Researcher: The target is holo-[acyl-carrier-protein] synthase from Campylobacterota.

Target sequence: MVGIDITSIERIDRIFRQYGMDFLEHFLSAQEIKILESKNLNVASMAGFWAAKEACSKALGVGIGKDLSFLDIIISYTPKKAPLITLTQHKLEKFHINNLALSISHDGGFAIAIVIASFV

Starting minibinder: DIIKEFALEIIEEIKEKLPDFDEEEFDALKKKVVKAEGIDEFADFVFESTDDNDVKLDAVDAYFRYKRVLKKLQ

The two are predicted to dock like this:
């Protein structure tokens, strides 16, 4: 199953300027925020994380809501700086996830993400 | 009851941007939000009702505006 999302960097920037860390904590864990801090809180990367979590929810056939929250979805990076995505253990079991693959790109004022899910 | 009036304006503004939604669930959530409850549940409802990131981000903005108004009354 494949999910894709495109997110406006400008729109993310406006909300981040208004609500700061409260906004980030709304859709990111402390560890994910530390990743963004290592990137100097780059707004394009924030939009990338938003798009990645939205794309993940679409790949699972649900969407962000009561069955799958932003904080159920976990983004990290390999030592070679390739993005990784997974879920909390409970949600991996609930959705029967075998593997999740993620790619993120930013250009032209937008962040885009694709997630490919395989199931057990 | 300025808070309740404020919350109703935000909820109706977002309702106008939703292409399709469960009207019974919307009405139940509206009643909760008027009582200073369920703003998280309302945000989930909006996210489930649309794929439009502009509308979803409007719901996040509404969530924080509502929370800020509640804090000022403490």
């Amino acid at each position: 199953m494949v999910g894709i999302d495109i997110t406006s960097i400008e729109r993310i920037d406006r909300i981040f300027r208004q609500y700061g860390m409260d906004f980030l904590e709304h859709f990111l864990s402390a560890q994910e925020i530390k990743i963004l801090e290592s990137k100097n809180l780059n707004v394009a990367s924030m939009a990338g994380f938003w798009a990645a979590k939205e794309a993940c929810s679409k790949a699972l056939g649900v969407g962000i809501g009561k069955d799958l929250s932003f904080l159920d979805i976990i983004i990290s990076y390999t030592p070679k700086k390739a993005p990784l995505i997974t879920l909390t253990q409970h949600k991996l079991e609930k959705f029967h996830i075998n593997n999740l693959a993620l790619s993120i790109s930013h250009d032209g004022g937008f962040a885009i993400a694709i997630v490919i899910a395989s199931f057990v | 009851d300025i808070i309740k009036e404020f919350a109703l304006e935000i909820i109706e503004e977002i309702k106008e941007k939703l292409p399709d939604f469960d009207e019974e669930e919307f009405d139940a959530l509206k009643k909760k939000v008027v009582k200073a409850e369920g703003i998280d549940e309302f945000a989930d409802f909006v996210f489930e009702s649309t794929d439009d990131n502009d509308v979803k981000l409007d719901a996040v903005d509404a969530y924080f505006r509502y929370k800020r108004v509640l804090k000022k009354l403490q």

Modeller: All structures and binding effects here come from computational prediction rather than measurement.

Researcher: The first step is N53S, in the binder's fourth helix. What happens?

Modeller: It underperforms the start in silico. Asn53 hydrogen-bonds to the target's Asp5, Thr7, Trp50 and Ile6 backbone. Serine keeps only the Asp5 and Trp50 bonds, probably because it is too short to span the network. Asn53 stays.

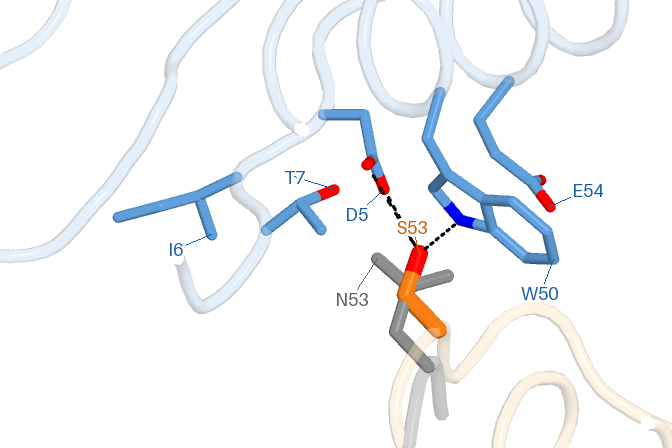
N53S, with the old side chain gray, the new one orange, and target Asp5, Ile6, Thr7, Trp50 and Glu54 blue. Each close-up shows one of several predicted models, with close polar atoms joined by dashes; the text counts only contacts that most of the models share.

Researcher: What about V60R, further along that helix?

Modeller: The predicted effect is strongly negative. Val60 rests against target Phe23 and His26, whereas the arginine variant has no reliable bound arrangement. A long, charged side chain presumably fits poorly against those rings.

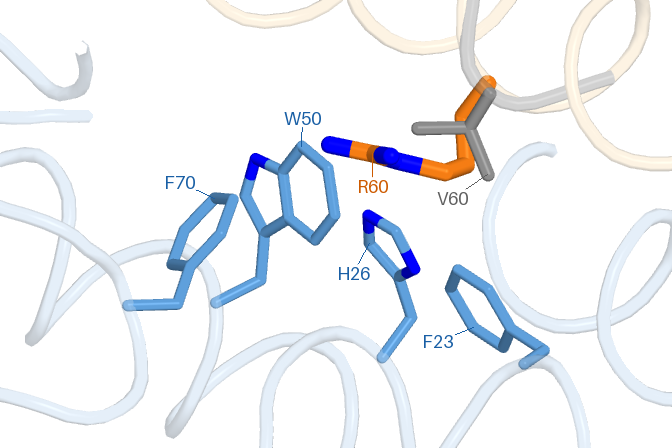
V60R with target Phe23, His26, Trp50 and Phe70.

Researcher: And F47W, in the third helix?

Modeller: It is predicted to weaken binding greatly. Phe47 nestles among the target's hydrophobic Trp50, Ile64 and Phe70. With tryptophan the binder cannot be placed confidently, so crowding by the larger ring is only a guess.

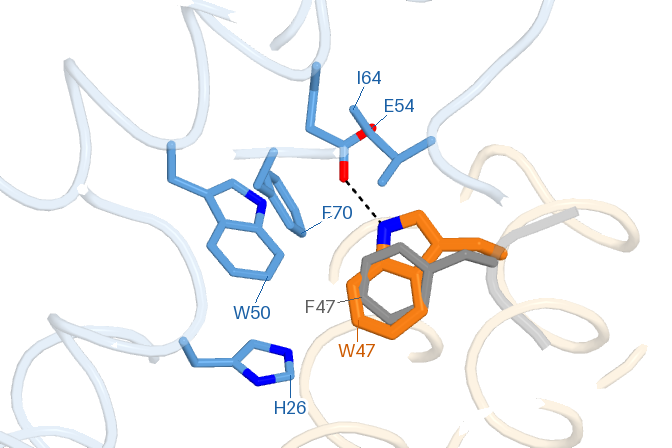
F47W among target His26, Trp50, Ile64 and Phe70.

Researcher: How does Y63W fare in the fourth helix?

Modeller: It comes out about level in silico. Either ring leans on target His26. Binder Val60 gains a contact while Phe64 and Arg68 lose some of theirs, with no clear net benefit. The start remains the running best.

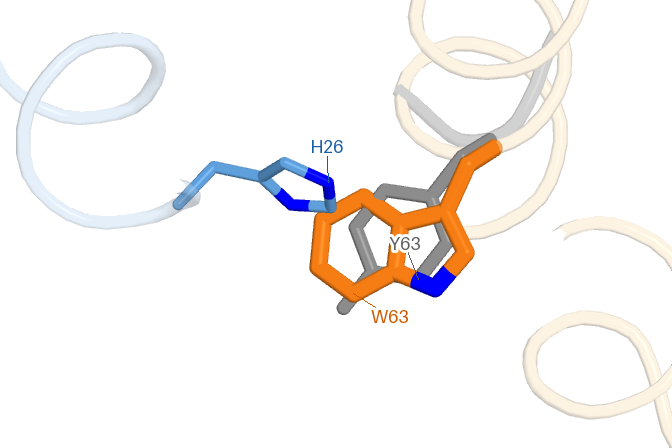
Y63W beside target His26.

Researcher: What does D61L do on the same helix?

Modeller: It underperforms badly in silico. Asp61 lies against target Tyr19 and hydrogen-bonds to it through both side chain and backbone. Leucine's side chain cannot hydrogen-bond, which may be part of why no dependable complex emerges.

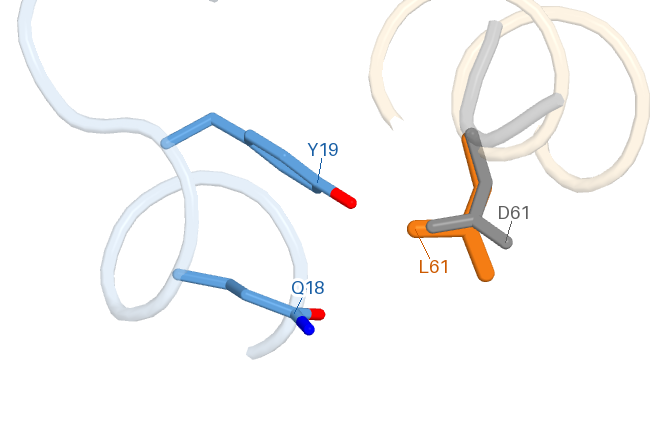
D61L with target Gln18 and Tyr19.

Researcher: And F64L, one turn along?

Modeller: This swap is predicted to strengthen binding and joins the running best. Leucine keeps phenylalanine's contacts with target Tyr19, Asp22 and Phe23, giving up His26. Meanwhile binder Val60 reaches target Trp50, binder Arg65 meets Tyr19, and binder Glu25 forms a salt bridge with target Lys66. The smaller hydrophobic group may let the helix settle better.

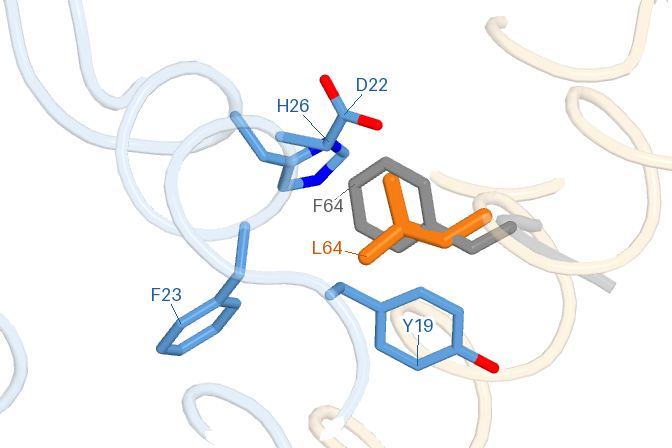
F64L with target Tyr19, Asp22, Phe23 and His26.

Researcher: With Leu64 in place, what comes of A43Q in the third helix?

Modeller: It outperforms the running best in silico and is carried forward. Alanine has no consistent partner, but glutamine reaches target His26, touching it and forming a hydrogen bond. That apparently outweighs shifts elsewhere, including the loss of binder Glu25's salt bridge.

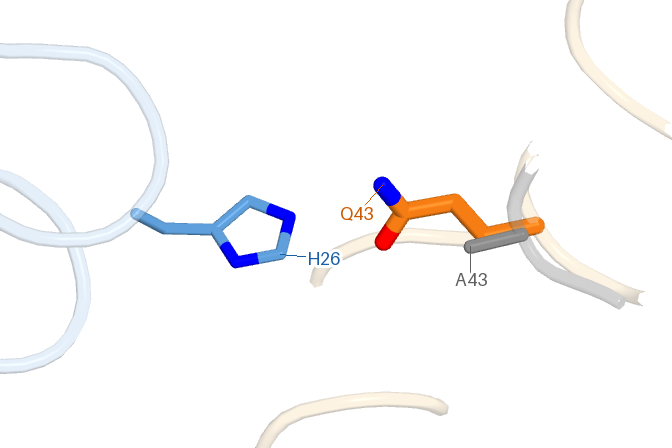
A43Q beside target His26.

Researcher: What about the neighbouring swap, D44N?

Modeller: The predicted effect is neutral, so Asp44 stays. Both of these similarly sized side chains sit against Gly65 in a target loop, suggesting that the charge matters little here.

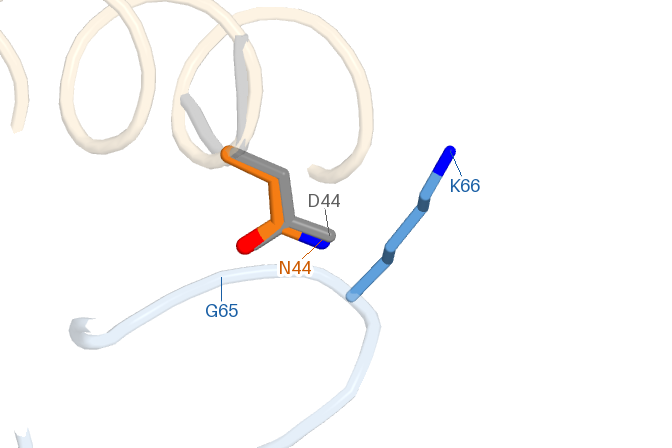
D44N with target Gly65 and Lys66.

Researcher: Back on the fourth helix, how does R65I do?

Modeller: It falls far behind the running best in silico. Arg65 lies against target Tyr19, and with isoleucine the binder's placement becomes uncertain. Arginine's reach or polarity may matter, but that one contact hardly explains so large a drop.

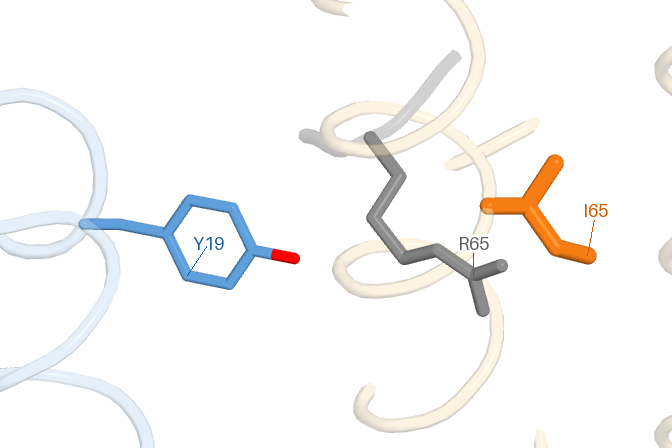
R65I laid onto the earlier design's pose, beside target Tyr19.

Researcher: What does F47W do now that Gln43 and Leu64 are present?

Modeller: Its predicted effect is again strongly negative. This time tryptophan can be placed: it keeps target Ile64 and Phe70, but touches His26 instead of Trp50. The bigger ring seems unable to sit as phenylalanine does.

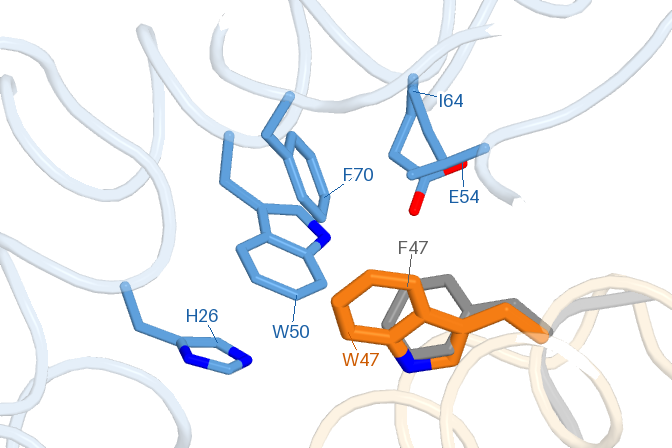
F47W with target His26, Trp50, Glu54, Ile64 and Phe70.

Researcher: And D61N?

Modeller: It underperforms in silico. Asparagine still touches target Tyr19 and keeps the side-chain hydrogen bond, but the backbone bond disappears, as does binder Arg65's contact with that ring. Aspartate's charge may help hold this local geometry together.

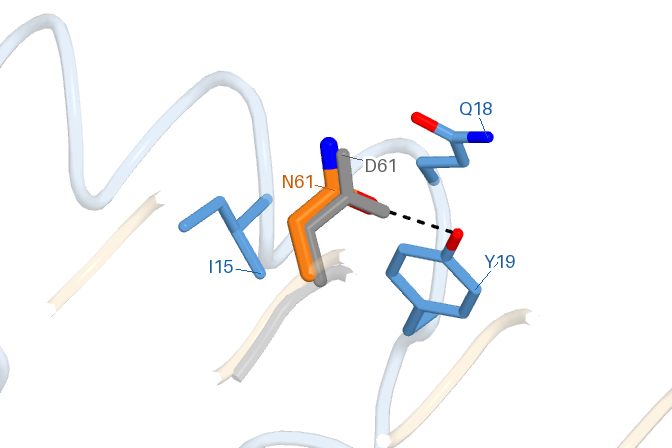
D61N with target Ile15, Gln18 and Tyr19.

Researcher: What about D61M at the same position?

Modeller: It is predicted to weaken binding, so Asp61 stays. Methionine lies against target Ile15 and Tyr19 but makes neither hydrogen bond. The added hydrophobic contact apparently cannot replace those polar links.

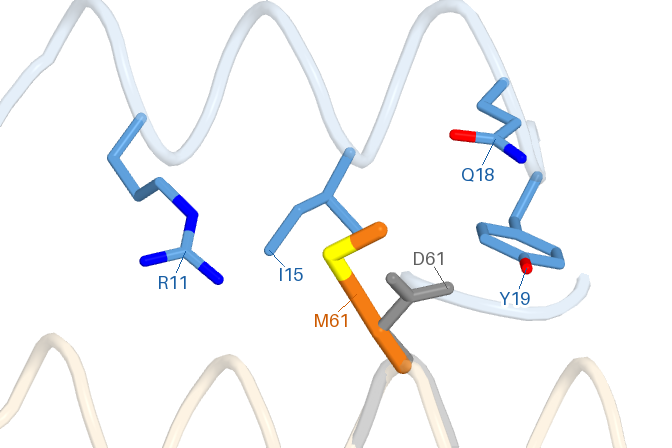
D61M with target Arg11, Ile15, Gln18 and Tyr19.

Researcher: The next step is F47L. How does it compare?

Modeller: It underperforms by a wide margin in silico. Leucine retains target Ile64 but loses Trp50 and Phe70, both aromatic partners. Together with the tryptophan results, this suggests a site suited to a ring of phenylalanine's size.

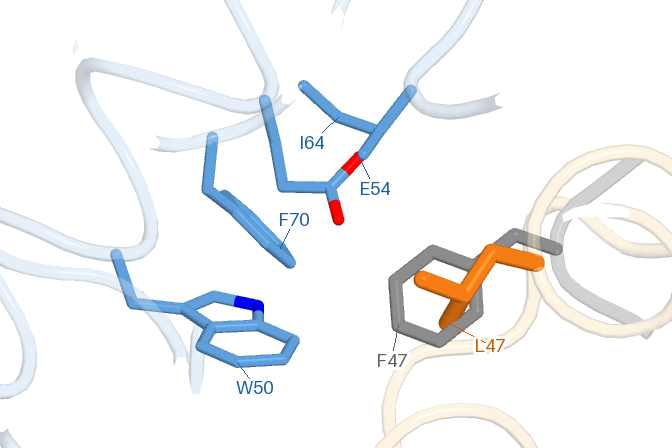
F47L among target Trp50, Glu54, Ile64 and Phe70.

Researcher: And D54G, early in the binder's fourth helix?

Modeller: The predicted effect is large and negative, with no trustworthy bound structure. Binder Asp54 only grazes target Arg11, so its contacts offer little explanation. Glycine might loosen the helix, or the lost negative charge might matter near that arginine.

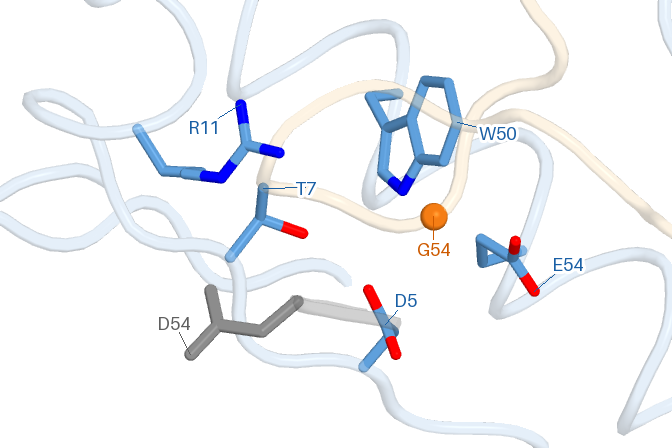
D54G laid onto the earlier design's pose, with target Asp5, Thr7, Arg11 and Trp50.

Researcher: What does D44G do in the third helix?

Modeller: It is predicted to weaken binding. Glycine loses aspartate's contact with target Gly65, and binder Glu48 also slips off that residue. A side chain here probably helps seat the helix against the loop.

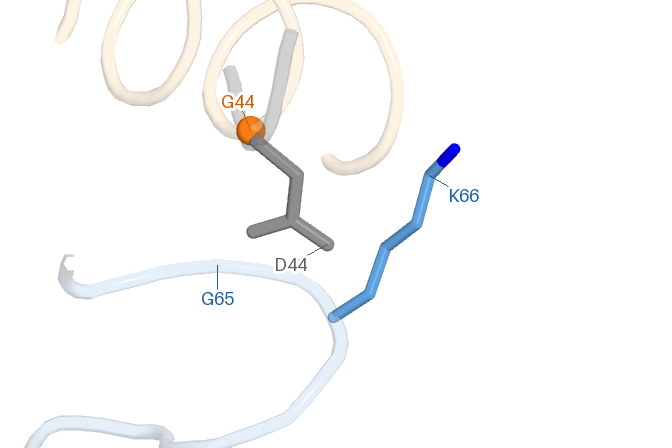
D44G beside target Gly65 and Lys66.

Researcher: And D44T?

Modeller: Predicted binding is essentially unchanged. Threonine keeps the contact with target Gly65 and adds Lys66, without evident benefit. The running best retains Asp44.

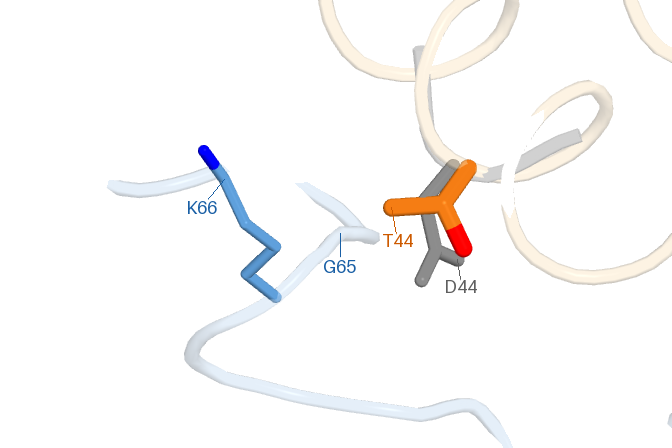
D44T with target Gly65 and Lys66.

Researcher: What happens with Q43E?

Modeller: The predicted effect is positive, and Glu43 enters the running best. Like glutamine, it touches and hydrogen-bonds to target His26, while binder Leu57 regains a contact with target Ile15. A carboxylate may be a better partner for histidine, especially if the ring is protonated, though the unchanged local contacts cannot establish that.

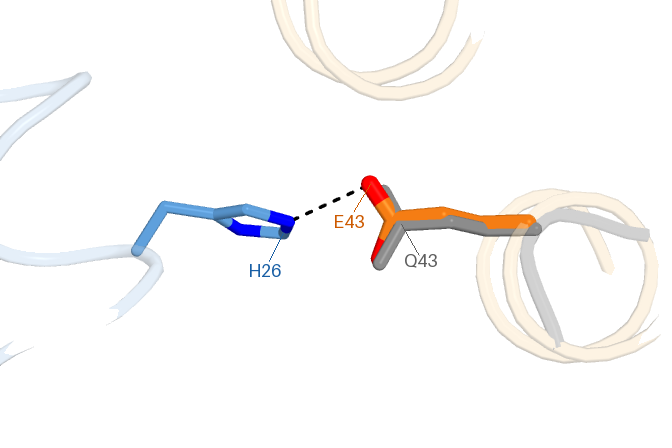
Q43E beside target His26.

Researcher: With Glu43 in place, how does R65Y fare?

Modeller: It roughly ties in silico, so Arg65 stays. Tyrosine only brushes target Tyr19, where arginine makes fuller contact, but binder Glu48 gains contact with target Lys66. A positive charge at position 65 therefore seems dispensable.

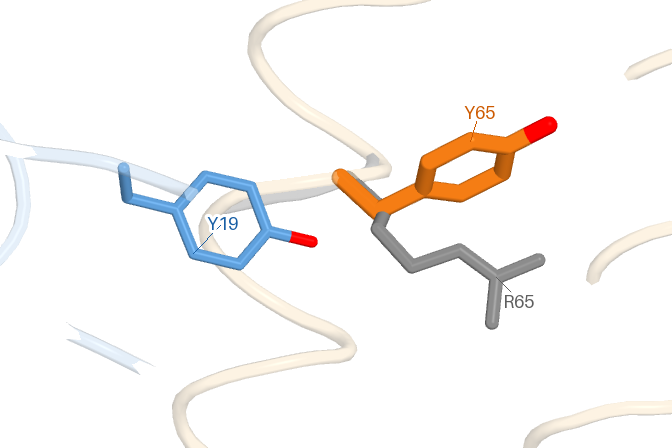
R65Y beside target Tyr19.

Researcher: Which design is best overall?

Modeller: The one carrying F64L and A43E, the latter reached by way of glutamine. It far outperforms the start in silico, and its interface is predicted with confidence.

Final sequence: DIIKEFALEIIEEIKEKLPDFDEEEFDALKKKVVKAEGIDEFEDFVFESTDDNDVKLDAVDAYLRYKRVLKKLQ

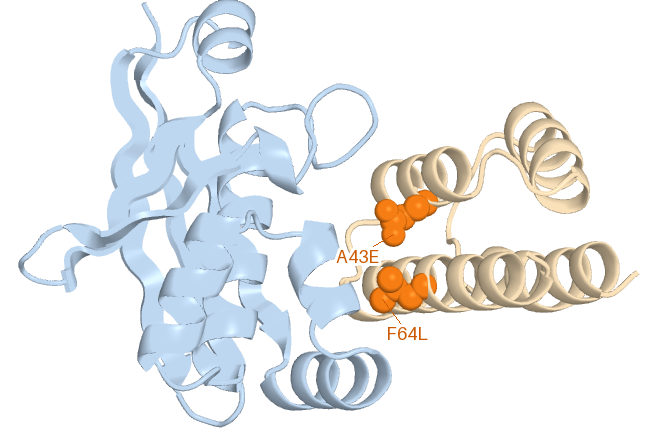
The final complex, with the target pale blue, the binder pale orange and side chains that differ from the start as orange spheres.

Researcher: So what does this target want from a binder?

Modeller: The predictions favor a hydrophobic centre with carefully sized side chains. Binder Phe47 fits against target Trp50, Ile64 and Phe70, while binder Leu57 and Val60 cover target Ile15, Phe23 and Trp50. At binder position 64, leucine is preferred to phenylalanine.

Around that centre, they favor specific polar partners: binder Glu43 for target His26, binder Asp61 for target Tyr19, and binder Asn53 for the target strand from Asp5 to Thr7. The final model also has salt bridges from binder Asp54 and Asp58 to target Arg11, binder Lys56 to target Glu54, and binder Arg68 to target Asp22, although no swap isolates their worth.

There is some latitude on the binder: position 44 accepts aspartate, asparagine or threonine, 63 accepts tyrosine or tryptophan, and 65 accepts arginine or tyrosine. The predictions argue against tryptophan or leucine at 47, serine at 53, arginine at 60, isoleucine at 65, glycine at 44 or 54, and swaps that sacrifice Asp61's hydrogen bonds.